Mutating a nanobody against the repressor PuuR

The starting design is a nanobody (VHH) set against a largely helical face of PuuR, a DNA-binding transcriptional repressor from Eubacteriales. All structures and binding changes here are computed predictions, not experimental observations.

Target sequence, possibly a single domain: MVTIDMEKTGKKIKEIRKRSGMTIRQVQEACGISAAAVCKWQNGQAMPTLDNLIILADLWDVKMDDLIVRQVS

Starting nanobody: QVKLEESGGGSVQAGGSLRLSCAASGHISSSALMGWFRQVPGKEREGVARISTSRGITWYADSVRDRFTISQDNAKNTVYLQMNSLKLEDTAIYYCTLLQIDESSPYGILAVWGQGTQVTVSS

Here is the predicted structure of the unmutated complex.
């Protein structure tokens, strides 16, 4: 069964944000959401919506699939 | 594999300008993020500016917005940081960075740093 590894996906989003030089505020402004929501993504407590994944992929010049870490059980 | 070659640092009086250059070589993805971080000794490094090499989309730290401009020459895999109206607080070591997707790296992300160049702003 293939599912999302929430913890590793959150860490990947956090690492891309940090290494791209963006603050949490810049991500929240780009997506039109709260800073708390961005923190939940990075902590693996929530997934970005599809619309937010599109925005993040555009910001970081990656594919939406590049943002997600899968796990096979 | 990927190497970054930086130039353009130095000393300038407040209100002056400098231009930094960073040339990338090696296996560069068709889409990458290039830009600069800076670090004052004893403090955490901070992002300054970045550009998406495939799309030309730019981002700036609030502290440098409207004073710094990042640009690129894709034919040379080179990015430039034009720094105008420099302030004392802009004094730092500036590091060119490149970030791209790389399946063989941790989290599938390759991050590369240049050697750093000193920028010193005096009154």
């Amino acid at each position: 069964m293939v599912t999302i590894d929430m913890e590793k996906t959150g860490k990947k989003i956090k690492e891309i944000r940090k290494r791209s030089g963006m603050t949490i505020r810049q991500v929240q402004e780009a997506c039109g959401i709260s800073a708390a929501a961005v923190c939940k993504w990075q902590n693996g407590q929530a997934m970005p919506t599809l619309d937010n994944l599109i925005i993040l992929a555009d910001l970081w010049d990656v594919k939406m699939d590049d943002l997600i870490v899968r796990q096979v059980s | 594999q990927v190497k970054l070659e930086e130039s353009g640092g130095g000393s300038v009086q407040a209100g002056g300008s400098l231009r930094l250059s960073c040339a990338a070589s090696g296996h560069i993805s068709s889409s990458a993020l290039m830009g600069w971080f800076r670090q004052v000794p004893g403090k955490e490094r901070e992002g300054v500016a970045r550009i998406s090499t495939s799309r030309g989309i730019t981002w700036y730290a609030d502290s440098v917005r409207d004073r710094f401009t990042i640009s690129q020459d894709n034919a040379k895999n080179t990015v430039y940081l034009q720094m105008n109206s420099l302030k004392l607080e802009d004094t730092a070591i500036y590091y060119c960075t490149l970030l791209q997707i790389d399946e063989s790296s941790p989290y599938g992300i390759l991050a590369v740093w240049g050697q750093g160049t000193q920028v010193t702003v005096s009154s």

Residues are numbered sequentially along each chain, without an antibody numbering scheme. The nanobody's S31 in CDR1 and S52 and S54 in CDR2 hydrogen-bond to the target's loop residue D61, while its R55 forms a salt bridge with target D58. Binder L33 rests on target W60, and framework D62 pairs with target R25. CDR3 lies along the target helix bearing K11, K12, E15, I16 and R19. Every mutation is in the nanobody, and each round is made on, and compared with, the best design so far.

1. What happens when R55E reverses a charge in CDR2? Predicted binding is much weaker, and the starting design stays. The arginine pairs with target D58 and lies against D61, whereas the glutamate variant has no reliable modelled placement. A negative side chain facing these aspartates probably turns attraction into repulsion.

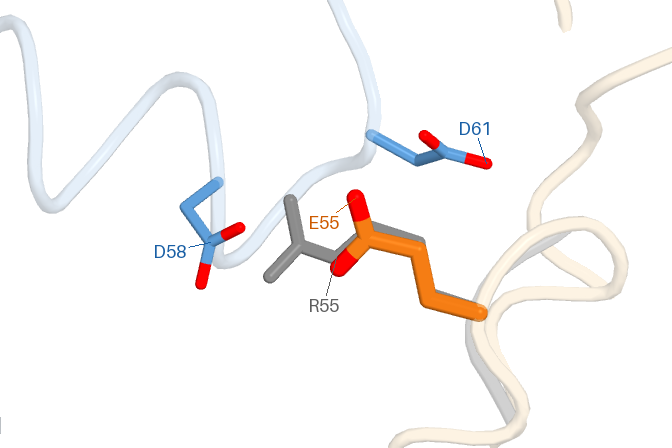
R55E is shown near target D58 and D61, with the old side chain gray, the new one orange and target residues blue. These views use one predicted model apiece and draw its polar contacts as dashes; the discussion ignores those that don't recur across predictions.

2. How does T53D, also in CDR2, fare? It is predicted to be harmful and is dropped. The threonine only grazes target D61, and with aspartate the model cannot settle on a complex. So faint a contact explains little, though extra negative charge near D61 is a plausible cause.

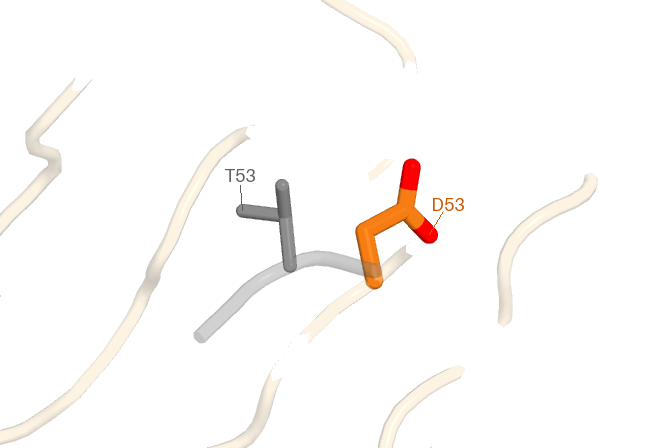
T53D is shown with no target residue near enough to draw.

3. What comes of L33R/R55F, spanning CDR1 and CDR2? The pair is expected to reduce affinity sharply and is discarded. The variant's position on the target is uncertain. It puts a charge where leucine meets the target's W60 ring and removes the charge that pairs with target D58, so either mutation could be responsible.

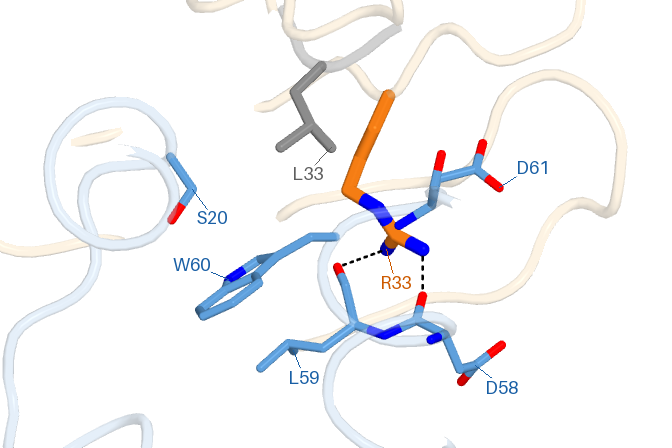
L33R is shown with target S20, D58, L59, W60 and D61.

4. Does Y107Q in CDR3 make a difference? It is predicted to be harmless but no better, so tyrosine stays. The tyrosine leans on target K11 and hydrogen-bonds through its backbone to K12. Glutamine merely brushes target K12 and E15, while binder L99 picks up target S20. The aromatic ring appears dispensable.

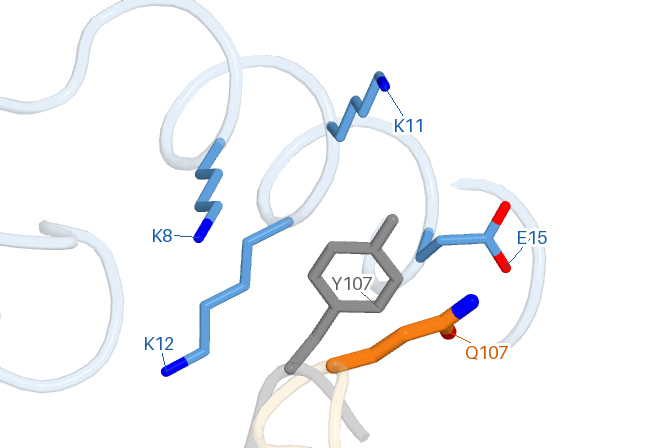
Y107Q is shown with target K8, K11, K12 and E15.

5. What about L33V/R55H? Predicted binding is weaker, and the starting design remains the best so far. No dependable pose emerges. Valine is hydrophobic but has less reach toward target W60 than leucine, and histidine, mostly uncharged at neutral pH, is a poor salt-bridge partner for target D58. Their effects cannot be separated here.

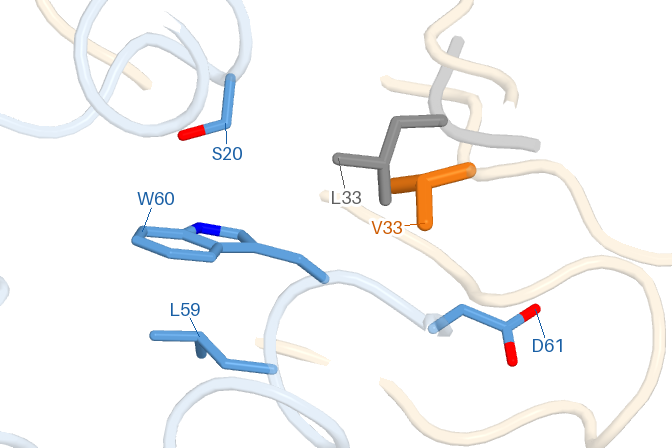
L33V is shown with target S20, L59, W60 and D61.

6. How does S54H/A111D, in CDR2 and CDR3, change things? It is expected to enhance affinity, and both mutations are carried forward. Alanine 111 simply touches target R19, while aspartate keeps that contact and adds a salt bridge. Histidine 54 rests against target D61 and bonds to it through the backbone, replacing serine's side-chain bond. Elsewhere, binder R55 gains a backbone bond to D61, and binder I57 and L99 reach target D58 and S20. The new charge pair is an attractive explanation, but this round cannot assign the credit.

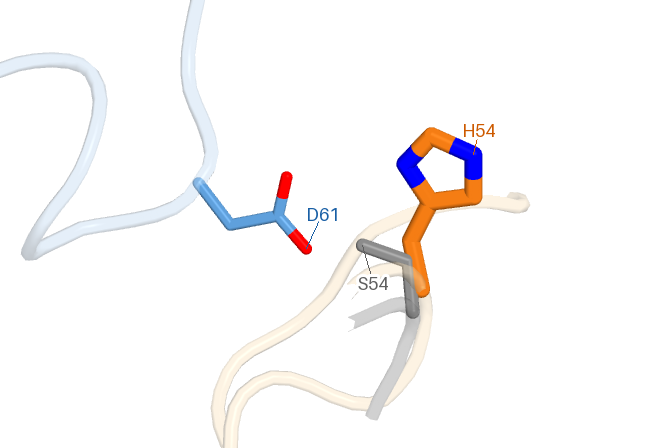
S54H is shown with target D61.

7. What does R50S/D111K do to this design? The pair is predicted to be very harmful and is rejected. Binder R50 in CDR2 lies against target S20 and hydrogen-bonds to its backbone, a reach that serine probably lacks. Lysine 111 would put a positive charge beside target R19, where aspartate supplies a negative one. With no trustworthy pose for the variant, both remain suspects.

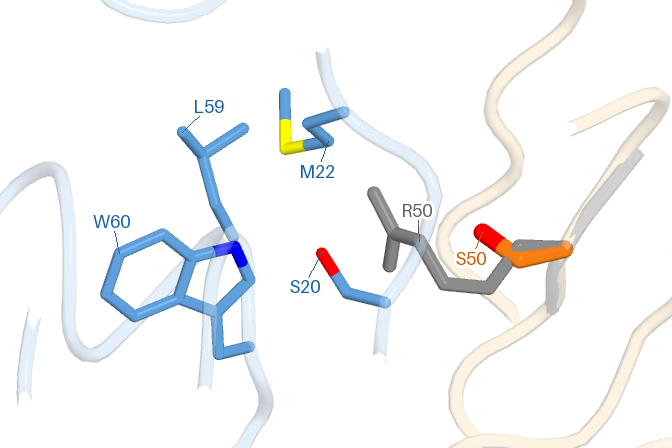
R50S is shown with target S20, M22, L59 and W60, the variant overlaid on the earlier design's pose.

8. What is the effect of A32K in CDR1? Predicted binding is stronger, and this becomes the best design so far. Alanine has no consistent contact with the target, and lysine only skims target D61. Binder L33 now meets target S20 and binder T53 forms a backbone bond to D61, while binder R55 loses its hold on D61. The lysine's own contact hardly explains the gain, which may come from positive charge near an acidic patch or from a shift in the loops.

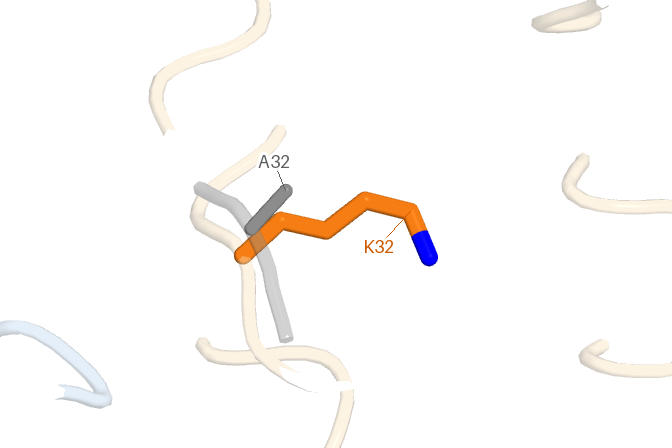
A32K is shown with no target residue within drawing range.

9. Does the choice of isomer matter in I109L, in CDR3? Predicted binding is essentially unchanged, and isoleucine stays. It spans target E15, I16 and R19, whereas leucine holds only I16. Both offer a similarly sized hydrocarbon to I16, which may be the contact that counts most.

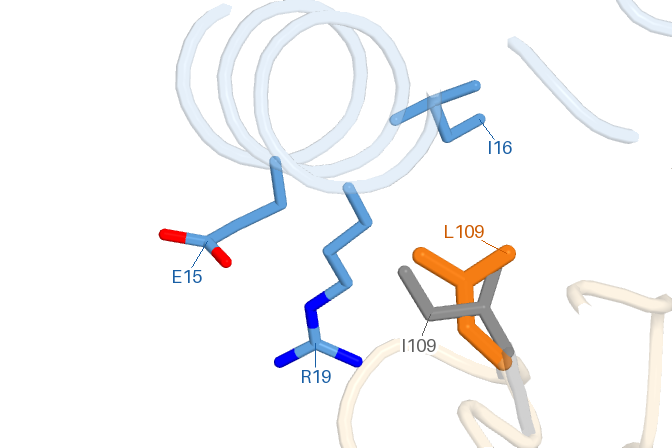
I109L is shown with target E15, I16 and R19.

10. How does R55K compare with the arginine? The swap is predicted to be harmless, with no gain, and is not adopted. Lysine keeps the salt bridge to target D58 and adds a backbone bond to D61, though it no longer nestles against D58. Since the variants with glutamate, phenylalanine or histidine here all have weaker predicted binding, positive charge seems to be the requirement.

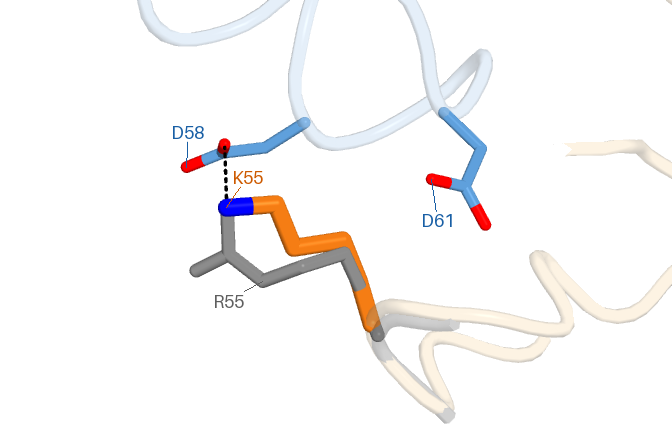
R55K is shown with target D58 and D61.

11. What follows from D111W? It is expected to reduce affinity greatly, so aspartate stays. Both side chains lie against target R19, although the aspartate's salt bridge is absent from the current model. Elsewhere, framework F37 loses touch with target S20. The contacts alone do not explain so large a drop, but the bulky ring may fit poorly and offers R19 no opposite charge.

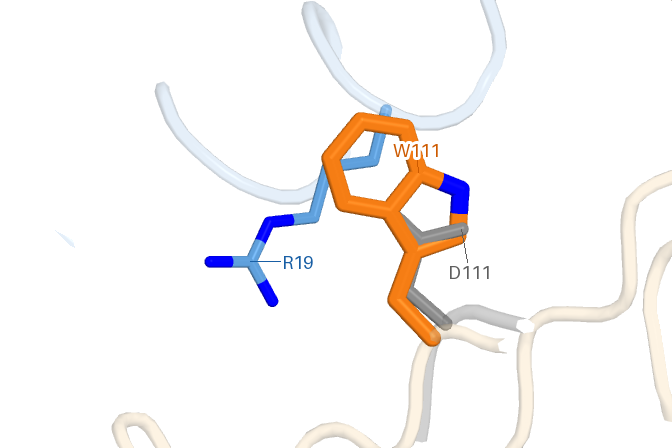
D111W is shown with target R19.

12. What results from H54S/I109L? The pair is predicted to be helpful, and both mutations are kept. The restored serine retains histidine's backbone bond to target D61 and adds a bond from its hydroxyl. Leucine covers target E15 and I16 but gives up isoleucine's contact with R19. Binder K32 gains a backbone bond to D61, and binder E103 comes near the similarly charged target D66. Because I109L alone is neutral on this same design in round 9, the serine probably supplies the gain, alone or in concert with leucine. That also suggests A111D is the useful half of round 6.

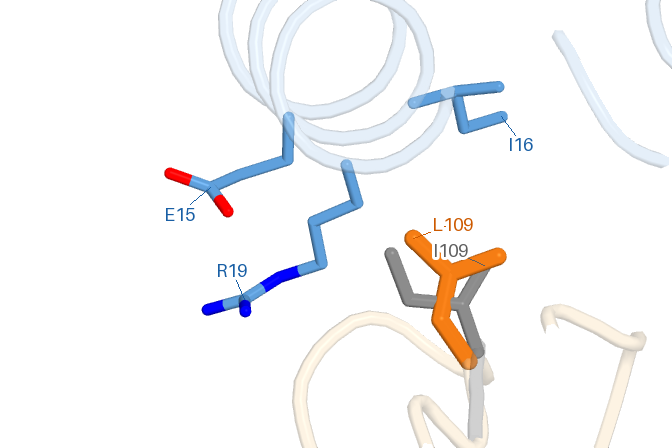
I109L is shown with target E15, I16 and R19.

13. How does CDR3 respond to L109M/D111Q? The pair is expected to reduce affinity and is set aside. Methionine keeps target I16, trades E15 for V62 and bonds to R19 through its own backbone. Glutamine stays against target R19, as aspartate does, and bonds to that residue's backbone. Binder S31 also gains bonds to target D61, and binder Y107 regains target K11. These additions do not account for the decline. Losing the negative charge beside R19 may outweigh them, though methionine could contribute.

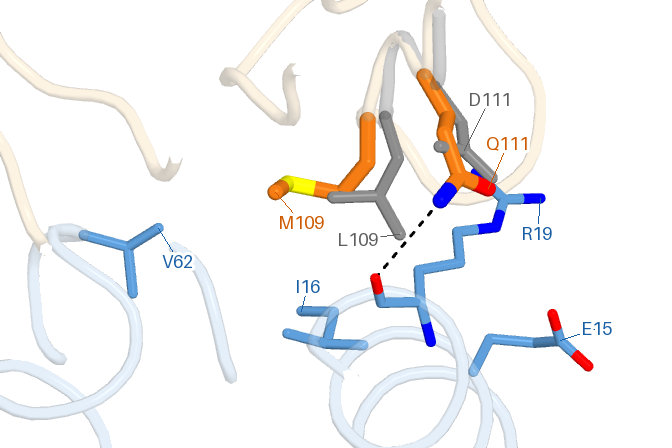
L109M/D111Q is shown with target E15, I16, R19 and V62.

14. What does S31I do in CDR1? Predicted binding is far weaker, and serine is retained. Serine lightly touches target D61, while isoleucine finds no lasting partner. Binder K32 and T53 lose their backbone bonds to D61 and binder I57 leaves target D58, although binder Y107 reaches target K11. The larger, branched side chain probably disturbs how the loops sit around D61.

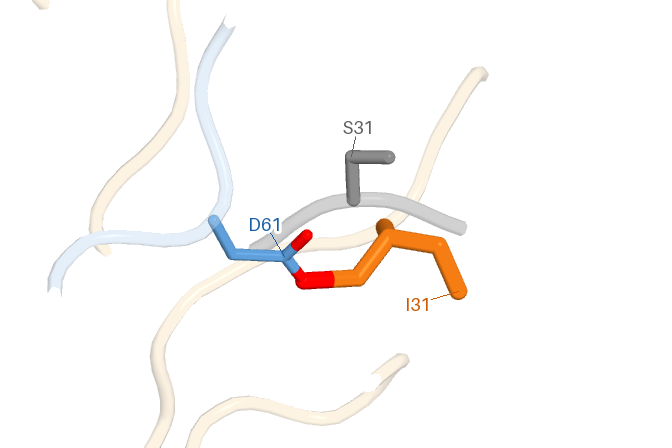
S31I is shown with target D61.

15. Where does Y107Q/L109S leave the design? It is predicted to be harmful and is not kept. Tyrosine contacts target E15 and leucine contacts E15 and I16, but neither replacement engages the target steadily. Binder D111 lets go of target R19, binder I101 moves from target D66 to I16, and binder E103 pairs with target K12. Binder R55 also bonds to the backbone of target A57. Since Y107Q is neutral in round 4, albeit on an earlier design, losing the hydrophobic side chain at 109 is the likelier cause.

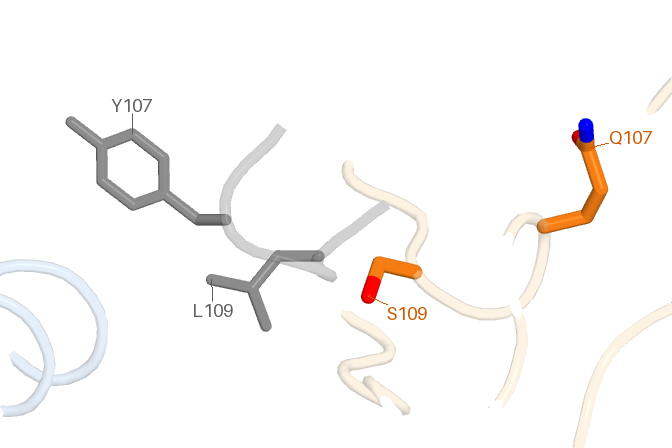
L109S/Y107Q is shown with the old binder overlaid on the new pose and no target residue close enough to draw.

16. Does E103S in CDR3 shift the balance? It is expected to leave affinity about the same, so glutamate stays. Serine removes the negative charge near target D66 and makes no persistent contact of its own. Any repulsion was probably mild, perhaps because water screens it.

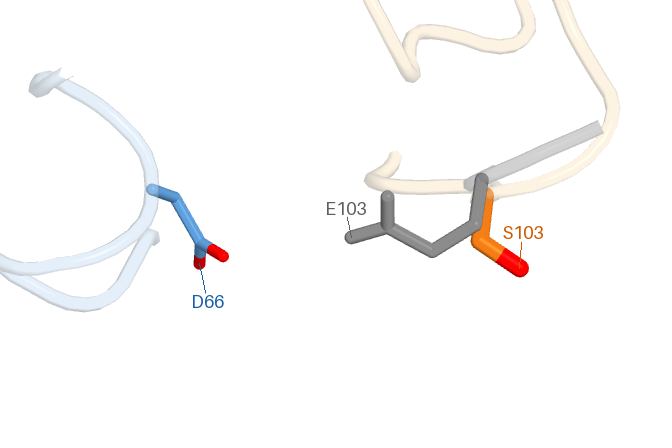
E103S is shown with target D66.

17. What does S31A/S52N bring to CDR1 and CDR2? Predicted binding is stronger, and both mutations are adopted. Alanine sits against target D61, which serine 31 only grazes. Asparagine keeps serine 52's contact with D61, and its longer amide side chain hydrogen-bonds to the backbone of target D58 and L59. Binder W59 gains a bond to the backbone of target S20 and a contact with target W60. In exchange, binder F37 leaves S20, R50 loses its bond there, and T53 loses its bond to D61. The asparagine's bonds offer a plausible reason, but neither mutation is tested alone.

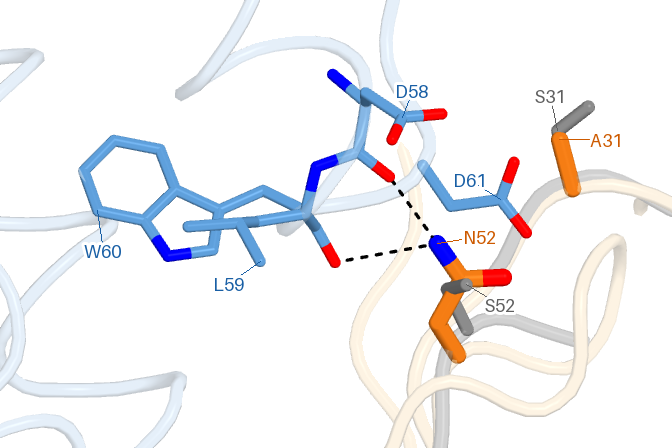
S31A/S52N is shown with target D58, L59, W60 and D61.

The best design overall comes from round 17 and carries S31A/A32K/S52N/I109L/A111D, with position 54 back to serine. Its modelled interface is confident, and its predicted binding is much stronger than that of the starting design.

Final nanobody: QVKLEESGGGSVQAGGSLRLSCAASGHISSAKLMGWFRQVPGKEREGVARINTSRGITWYADSVRDRFTISQDNAKNTVYLQMNSLKLEDTAIYYCTLLQIDESSPYGLLDVWGQGTQVTVSS

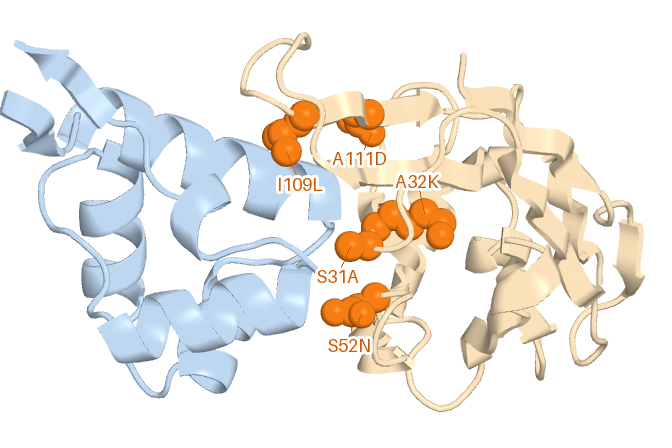
The whole final complex is shown with the target pale blue, the binder pale orange and side chains that differ from the start as orange spheres.

Around the target's acidic D58 and D61, the predictions favor positive charge and compact hydrogen-bonding groups: arginine or lysine at binder position 55, lysine at 32, serine at 54, and asparagine at 52 together with alanine at 31. They disfavor acids at 53 or 55 and a bulky, branched residue at 31.

Along the target's helix from E15 to R19, they favor leucine or isoleucine at binder position 109 to cover I16, and aspartate at 111 to face R19. Tryptophan at 111 is best avoided, and probably so are lysine or glutamine there and serine at 109. Binder positions 103 and 107 appear tolerant of the polar replacements tried.

Between these regions, binder L33, R50 and W59 gather around target S20, with L33 and W59 also meeting target W60. The predictions support keeping this hydrophobic cover and the long arginine, though L33 and R50 are changed only in paired mutations and W59 is never varied.